The binder covers a patch of guanylate kinase where two helices meet neighbouring loops. One helix offers two arginines and a lysine, while the other contributes a phenylalanine and leads into a loop bearing a glutamate.

The target sequence is: MRDSAIKAMAGPRPVVLSGPSGAGKSTLLKKLMKEYDSVFGFSVSHTTRNPRPGEENGRDYHYVTREVMQAGIDNGDFIENAEFSGNMYGTSKAAVQDVQAKNLICILDIDMQGVRNIKRTDLNPIYISIQPPSMEILEKRLRDRKTESEESLQRRLRAARVDMEFSKEPGVFDVIIVNDVLEESYGQLRNALLEVSYRTQTYIK

The starting binder, a nanobody, is: QVQLVESGGGLVQAGGSLRLSCAASGFSLKPILDAWYRQAPGKEREWVAAIGYRQGVTKYADSVKGRFTISRDNAKNTVYLQMNSLKPEDTAVYYCYVIADDSYWGQGTQVTVSA

Here is the predicted structure of the unmutated complex.
Amino acid sequence: MRDSAIKAMAGPRPVVLSGPSGAGKSTLLKKLMKEYDSVFGFSVSHTTRNPRPGEENGRDYHYVTREVMQAGIDNGDFIENAEFSGNMYGTSKAAVQDVQAKNLICILDIDMQGVRNIKRTDLNPIYISIQPPSMEILEKRLRDRKTESEESLQRRLRAARVDMEFSKEPGVFDVIIVNDVLEESYGQLRNALLEVSYRTQTYIK
Amino acid sequence: QVQLVESGGGLVQAGGSLRLSCAASGFSLKPILDAWYRQAPGKEREWVAAIGYRQGVTKYADSVKGRFTISRDNAKNTVYLQMNSLKPEDTAVYYCYVIADDSYWGQGTQVTVSA
């Protein structure tokens, strides 16, 4: 009979990473992927938009028709989905399984609605929230980019406030990382992901 | 129309037990999290316990760990809070809180623990 340590090594749990725009998620993920070659993978999303130059089916997206996408949604094949600029986007259960089949820790980089959708499924990921230190600091970061109108900025700030309130509810996220000092936040993310990998392996059965 | 109906509050002596219920209906999407909050006179509302809908993972505030148990009956769409070893400082209005498509609050039920 195998012991619990062997159960702990049976396979990694997927990881949901969420947080408002401007919280620094992409910077943290870039550091992680640079440090750990061949440990983490992203689920490849589906889209109904056409490939752009340099994009490849199965690498950047699974490019499908709206009819195929809608049928998959109706069948419950997608963990989360959204519509933007006349095109549909989604993360399928199969996309997560494909990363897991490569023996990689699957990262789902998704928004708050995606988190809600996943909580209704059997996926059982670890939930990690990346948050700015405050709404004031987030506002400053977004304004300093000088890339959008005041109206657009206010919409993003309203969405971020809702995201922060959601993340603070006990039981929603397993780990909340306040991204103030990059190296400290990265250390917390790294430790959470490696610790969860061990615990996921004890969880199988 | 979403409805959250709390029951089971009342007066109890210190050391006693109560079981609160929150019957829920009318959600357009299944809940993702159920929780209990409480508010004592002159204090802010505070979180007490939570339970996840799918995985049933529970969490408790430190002040109630080991004494309170949150549970859920999915068939009845009802959340329970079993409160044991009650103390006078547990006296409060207890509120059911549910996250589904949006966040919803119950009307509250009074719990009074006498010395």

Numbering runs sequentially along each chain, not by an antibody scheme. Every structure and shift in binding here comes from computation, not experiment. Each round alters the current lead, initially the starting nanobody.

## Round 1: Positions 54 and 55

Binder Arg54 forms a salt bridge with target Asp122 and rests against Arg120, while binder Gln55 meets target Asn124. What do Arg54Ala and Gln55Gly do?

The modelled interface deteriorates. Ala54 only grazes target Thr121, and Gly55 makes no lasting contact. Losing a charge pair with nothing in return probably hurts.

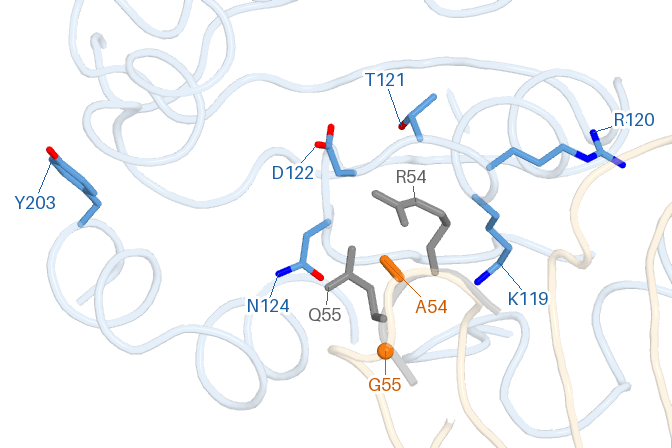
Arg54Ala and Gln55Gly near target Asp122 and Asn124, with old side chains gray, new ones orange and target residues blue. The close-ups each come from a single predicted structure, whose polar contacts are dashed; the discussion ignores those that don't recur across predictions.

## Round 2: Positions 97 and 101

In the binder's CDR3 loop, Tyr97 lies against target Glu169, and Asp101 brushes target Arg116 and Arg120. How do Tyr97Pro and Asp101Ala fare?

Predicted binding is far weaker, with no reliable placement on the target. Proline may distort the strand entering CDR3.

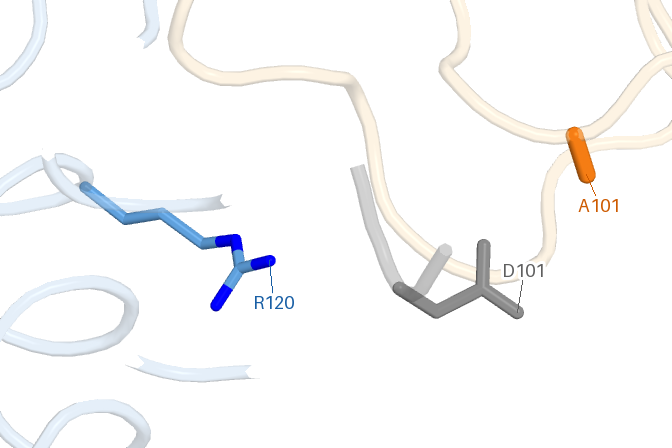
Asp101Ala near target Arg120, overlaid on the lead's pose.

## Round 3: Positions 32, 55 and 97

Binder Ile32, in CDR1, nestles among target Arg116, Lys119, Arg120 and Phe166. What if Ile32Phe joins Gln55Glu and Tyr97Arg, at the contacts with target Asn124 and Glu169?

This is a much poorer predicted binder. Its position is uncertain, and no single change can be blamed.

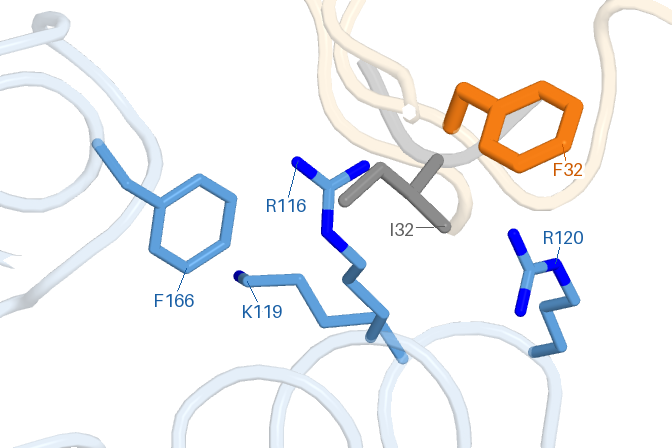
Ile32Phe among target Arg116, Lys119, Arg120 and Phe166, overlaid on the lead's pose.

## Round 4: Positions 33, 97 and 102

What about Leu33Tyr, Tyr97Gln and Asp102Leu? The leucine touches target Gly171 and shares Glu169 with the tyrosine, while the aspartate skims target Arg116.

The modelled interface deteriorates sharply, leaving no dependable arrangement. Disturbing two contacts with target Glu169 could be responsible.

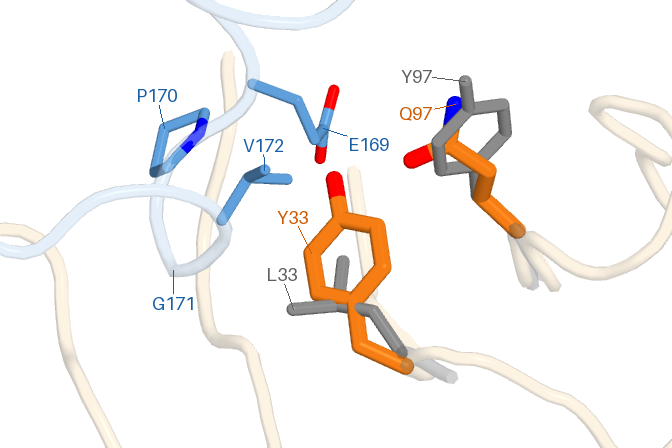
Leu33Tyr and Tyr97Gln by target Glu169 and Gly171, overlaid on the lead's pose.

## Round 5: Positions 30, 55 and 57

Binder Lys30 hydrogen-bonds through its backbone to target Arg120. Binder Gln55 meets target Asn124, and binder Val57 has no stable partner. What follows from Lys30Pro, Gln55Ser and Val57Asn?

The variant is predicted to bind more tightly and becomes the current lead. Pro30 keeps the hydrogen bond and adds packing against target Arg120, while Ser55 and Asn57 graze target Asn124. Proline may also stiffen CDR1, though its contribution is not isolated.

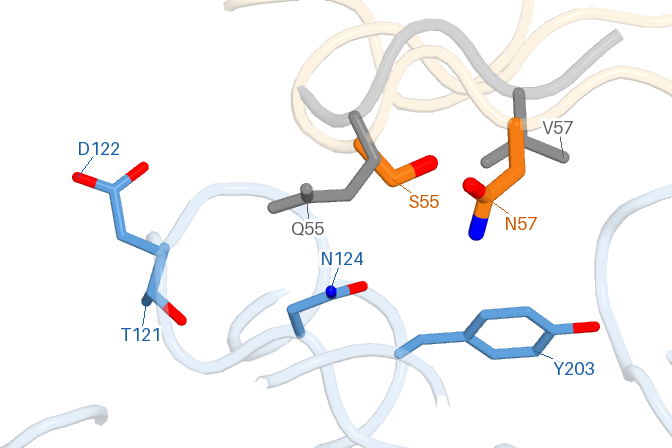
Gln55Ser and Val57Asn near target Asn124.

## Round 6: Positions 32, 54 and 102

Binder Ile32 sits by target Phe166, and binder Arg54 bonds to target Asp122 and the Arg120 backbone. How do Ile32Phe and Arg54Gly fare with Asp102Glu, at a position lacking steady contact?

The result is a far poorer predicted binder that cannot be placed reliably. Altering two contacts around target Arg120 without compensation may be too much.

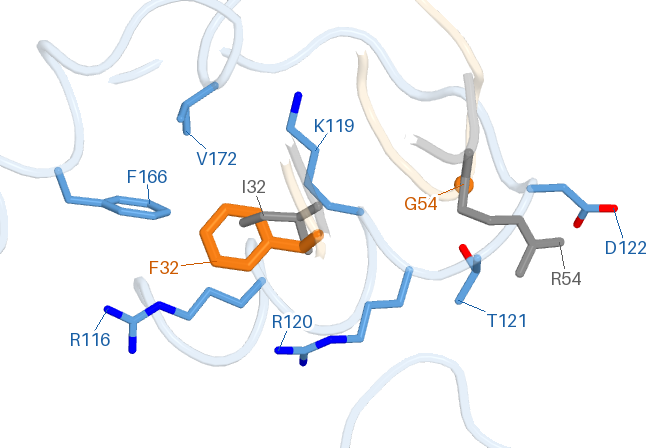
Ile32Phe and Arg54Gly near target Arg120, Asp122 and Phe166.

## Round 7: Positions 32 and 99

Binder Ile32 lies against the target's basic helix, and binder Ile99 against target Glu169. What happens with Ile32Tyr and Ile99Trp?

Predicted binding weakens greatly, and no trustworthy complex emerges. Two large rings together may crowd the interface.

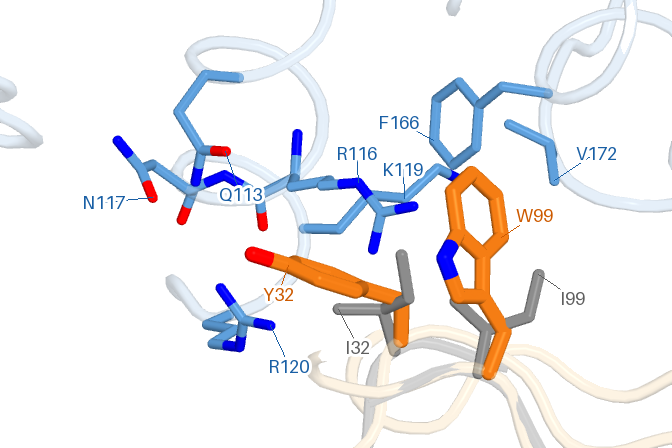
Ile32Tyr and Ile99Trp near target Arg116 and Phe166, overlaid on the lead's pose.

## Round 8: Positions 32 and 33

Binder Ile32 touches both target helices, while binder Leu33 meets target Glu169 and Gly171. What comes of Ile32Phe with Leu33Gln?

The modelled interface deteriorates badly and its geometry becomes uncertain. Polar glutamine may be a poor substitute for leucine's packing.

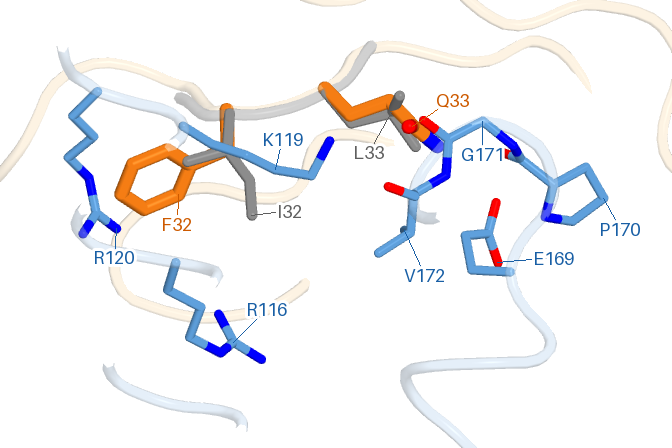
Ile32Phe and Leu33Gln near target Arg120 and Glu169, overlaid on the lead's pose.

## Round 9: The same pair

At those same helix and loop contacts, how do Ile32Leu and Leu33Ala compare with the current lead?

This variant is predicted to bind much more weakly, without a convincing placement. Both residues remain nonpolar, suggesting that shape and reach matter.

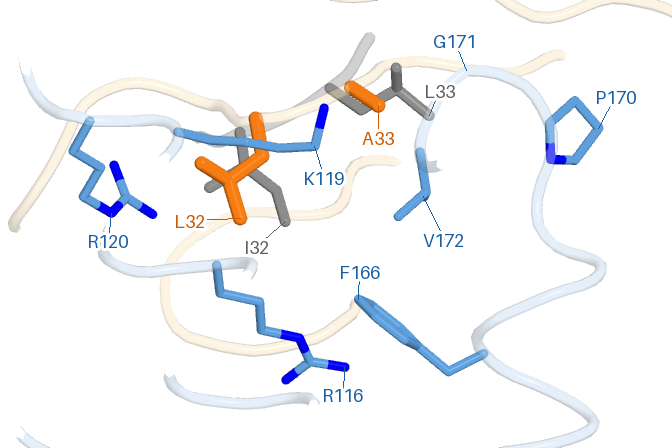
Ile32Leu and Leu33Ala near target Phe166 and Gly171.

## Round 10: Positions 52 and 54

In CDR2, binder Gly52 has no lasting contact, whereas Arg54 holds target Asp122 and Arg120. What do Gly52Asn and Arg54Gly bring?

The modelled interface improves, and both changes enter the current lead. Asn52 hydrogen-bonds to target Lys119 and the Gly171 backbone, Gly54 brushes target Lys119 and Thr121, and binder Leu33 gains contact with target Val172. An amide bridging helix and loop plausibly outweighs the lost salt bridge.

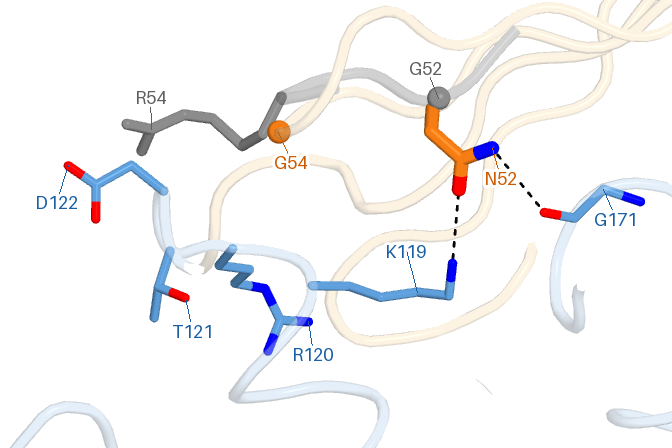
Gly52Asn and Arg54Gly near target Lys119, Asp122 and Gly171.

## Round 11: Positions 29 and 33

Binder Leu29 leans on target Arg120, and binder Leu33 spans target Glu169, Gly171 and Val172. Where do Leu29Ile and Leu33Thr take the design?

It becomes a much poorer predicted binder with no settled orientation. Threonine may be too short and polar to cover the loop.

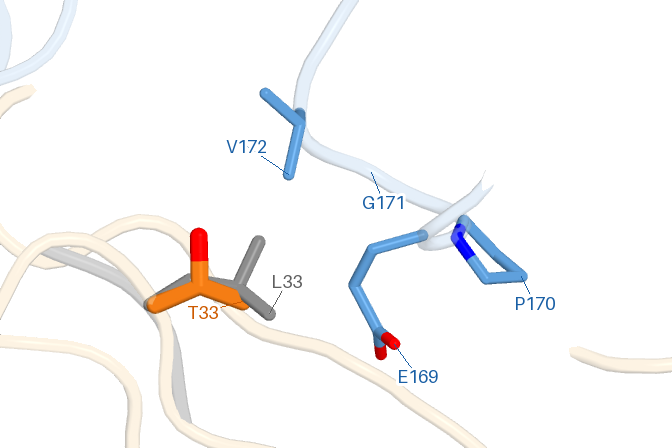
Leu33Thr near target Glu169 and Val172, overlaid on the lead's pose.

## Round 12: Positions 32 and 99

Binder Ile32 and Ile99 now both touch target Phe166. What is the effect of Ile32Phe and Ile99Leu?

The variant is predicted to bind more weakly. Phe32 keeps isoleucine's partners, but Leu99 leaves target Phe166 and just grazes Glu169. Despite new packing from CDR2, binder Asn52 loses its bond to target Gly171, and binder Leu33 loses target Val172. The ring seems to fit, but the pair may shift the binder.

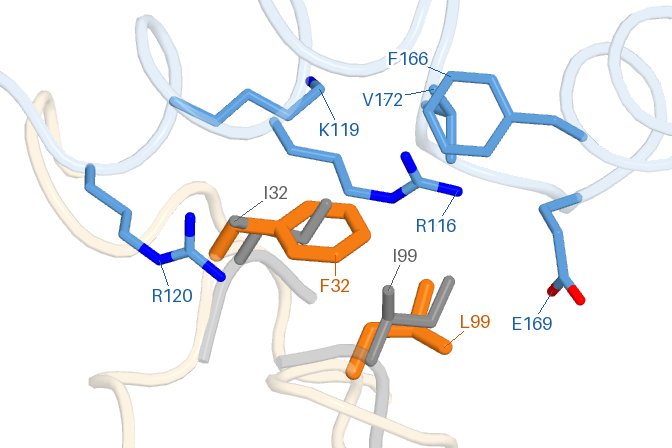
Ile32Phe and Ile99Leu near target Phe166 and Glu169.

## Round 13: Positions 52 and 97

Binder Asn52 links target Lys119 and Gly171, and binder Tyr97 flanks target Glu169. What about Asn52Ile and Tyr97Trp?

The modelled interface deteriorates severely, with no credible pose. Isoleucine's side chain cannot hydrogen-bond, though tryptophan's bulk may also contribute.

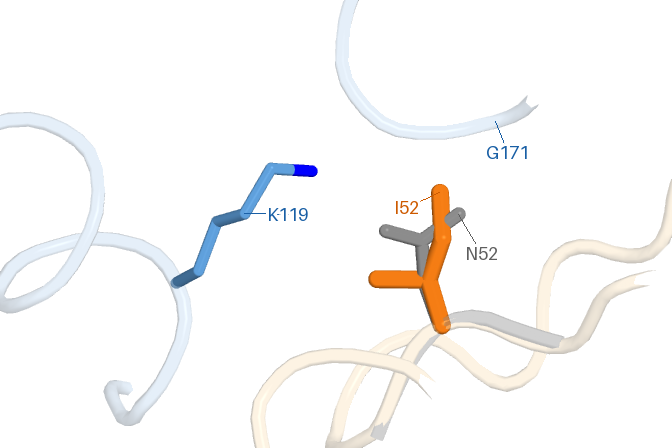
Asn52Ile by target Lys119 and Gly171, overlaid on the lead's pose.

## Round 14: Positions 32, 99 and 103

Binder Ser103 has no steady partner. What if Ser103Lys accompanies Ile32Phe and Ile99Leu, which replace the contacts with target Phe166?

Predicted binding is about level, so the current lead stays. Contacts largely echo round 12, but Lys103 forms a salt bridge with target Glu169, which loses its hydrogen bond to binder Tyr37. Only the lysine separates the two variants, so its charge pairing probably offsets the other changes.

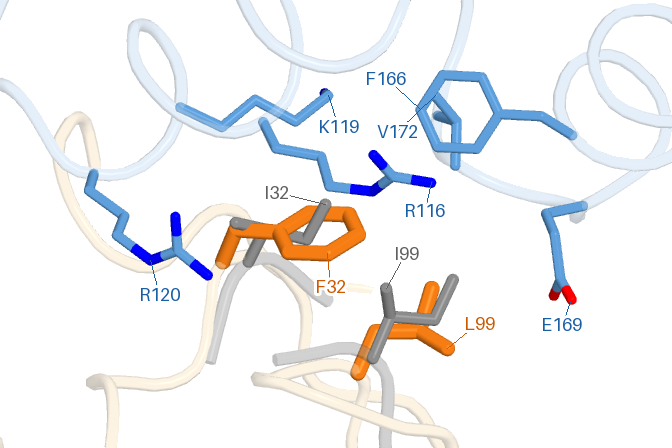
Ile32Phe and Ile99Leu near target Phe166, Glu169 and Val172.

## Round 15: Positions 32, 52 and 57

How do Ile32Gln, Asn52Phe and Asn57Ser fare? They replace, respectively, packing against the target helices, bonds to target Lys119 and Gly171, and glancing contact with target Arg13 and Asn124.

The variant is a far poorer predicted binder, its location unresolved. Losing nonpolar packing and hydrogen bonds together is a likely cause.

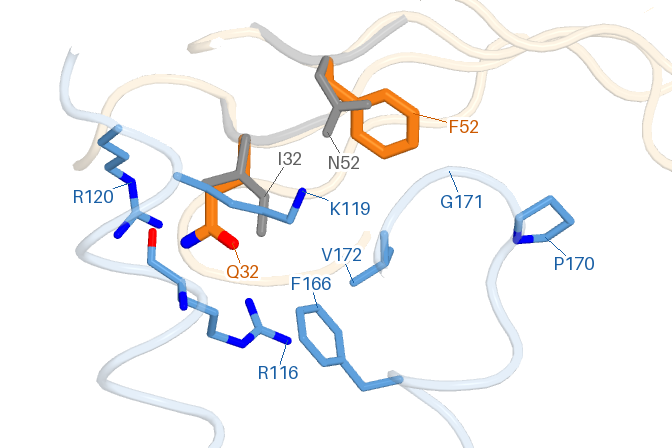
Ile32Gln and Asn52Phe near target Lys119 and Gly171, overlaid on the lead's pose.

## Round 16: Positions 30, 97 and 99

Binder Pro30, Tyr97 and Ile99 contact target Arg120, Glu169 and Phe166, respectively. What do Pro30Ile, Tyr97Ile and Ile99Leu yield?

Binding is predicted to be much weaker. With no reliable complex, contacts cannot explain why.

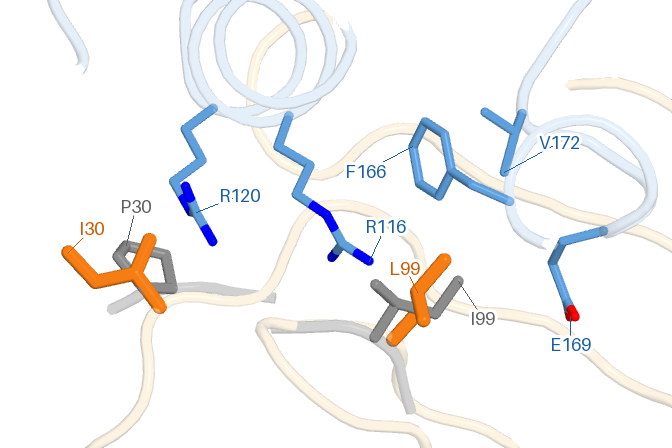
Pro30Ile and Ile99Leu near target Arg120 and Phe166.

## Round 17: Positions 30 and 33

Binder Pro30 rests on target Arg120, and binder Leu33 on the target's Glu169 loop. How about Pro30Tyr and Leu33Glu?

The modelled interface deteriorates steeply, leaving the pose in doubt. The new glutamate may repel target Glu169.

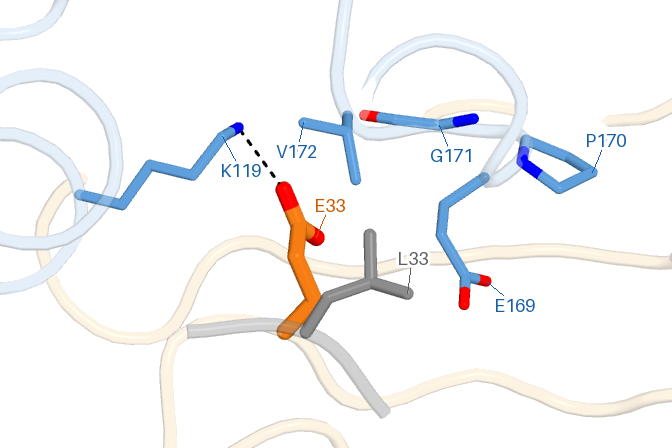
Leu33Glu near target Lys119 and Glu169.

## Round 18: Positions 29, 33 and 52

What happens when Leu29Val, Leu33Ile and Asn52Lys alter the contacts with target Arg120, the Glu169 loop, and Lys119 plus Gly171?

A much poorer predicted binder results, with no clear placement. Lysine could repel target Lys119, and the reshaped nonpolar side chains may pack less well.

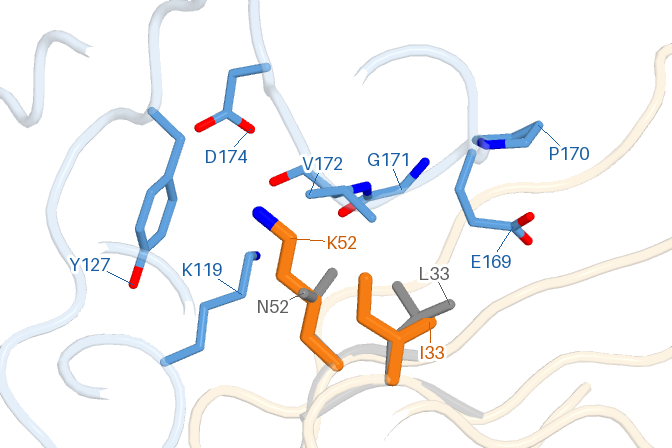
Leu33Ile and Asn52Lys near target Lys119 and Gly171, overlaid on the lead's pose.

## What the target wants

The best design comes from round 10 and carries Lys30Pro, Gly52Asn, Arg54Gly, Gln55Ser and Val57Asn. It is a far better predicted binder than the start, though confidence in its interface is moderate.

Its sequence is: QVQLVESGGGLVQAGGSLRLSCAASGFSLPPILDAWYRQAPGKEREWVAAINYGSGNTKYADSVKGRFTISRDNAKNTVYLQMNSLKPEDTAVYYCYVIADDSYWGQGTQVTVSA

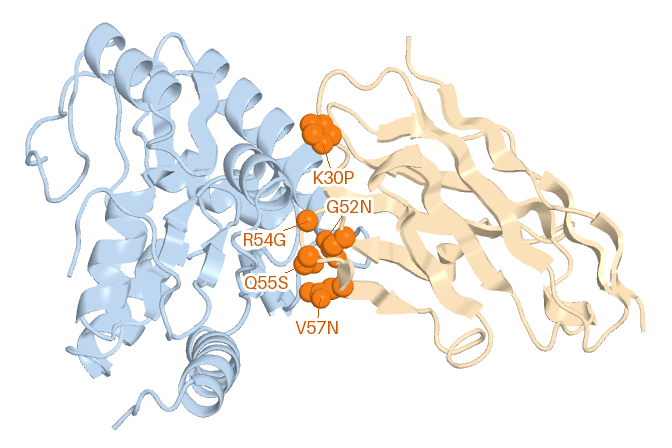
The final complex, with the target pale blue, the binder pale orange and changed side chains as orange spheres.

The predictions favor nonpolar packing from the binder's CDR1: Leu29 and Pro30 against target Arg120, Ile32 between the helices, and Leu33 along the Glu169 loop. Arginine and lysine have long hydrocarbon stems, so even a charged helix can suit such partners. They also favor a small hydrogen-bonding side chain at binder position 52, here asparagine accompanied by Gly54, linking target Lys119 and Gly171.

Around that core, binder Tyr37 and Tyr97 flank target Glu169, binder Trp47 and Ile99 cover target Pro170 and Phe166, and the binder's Ala100 backbone bonds to target Arg116 and Arg120.

The predictions argue against replacing binder Leu33, Asn52 or Tyr97, or dropping Arg54 without a compensating contact, and no replacement of Ile32 brings a gain. Because these changes come in combinations, each individual preference remains an inference.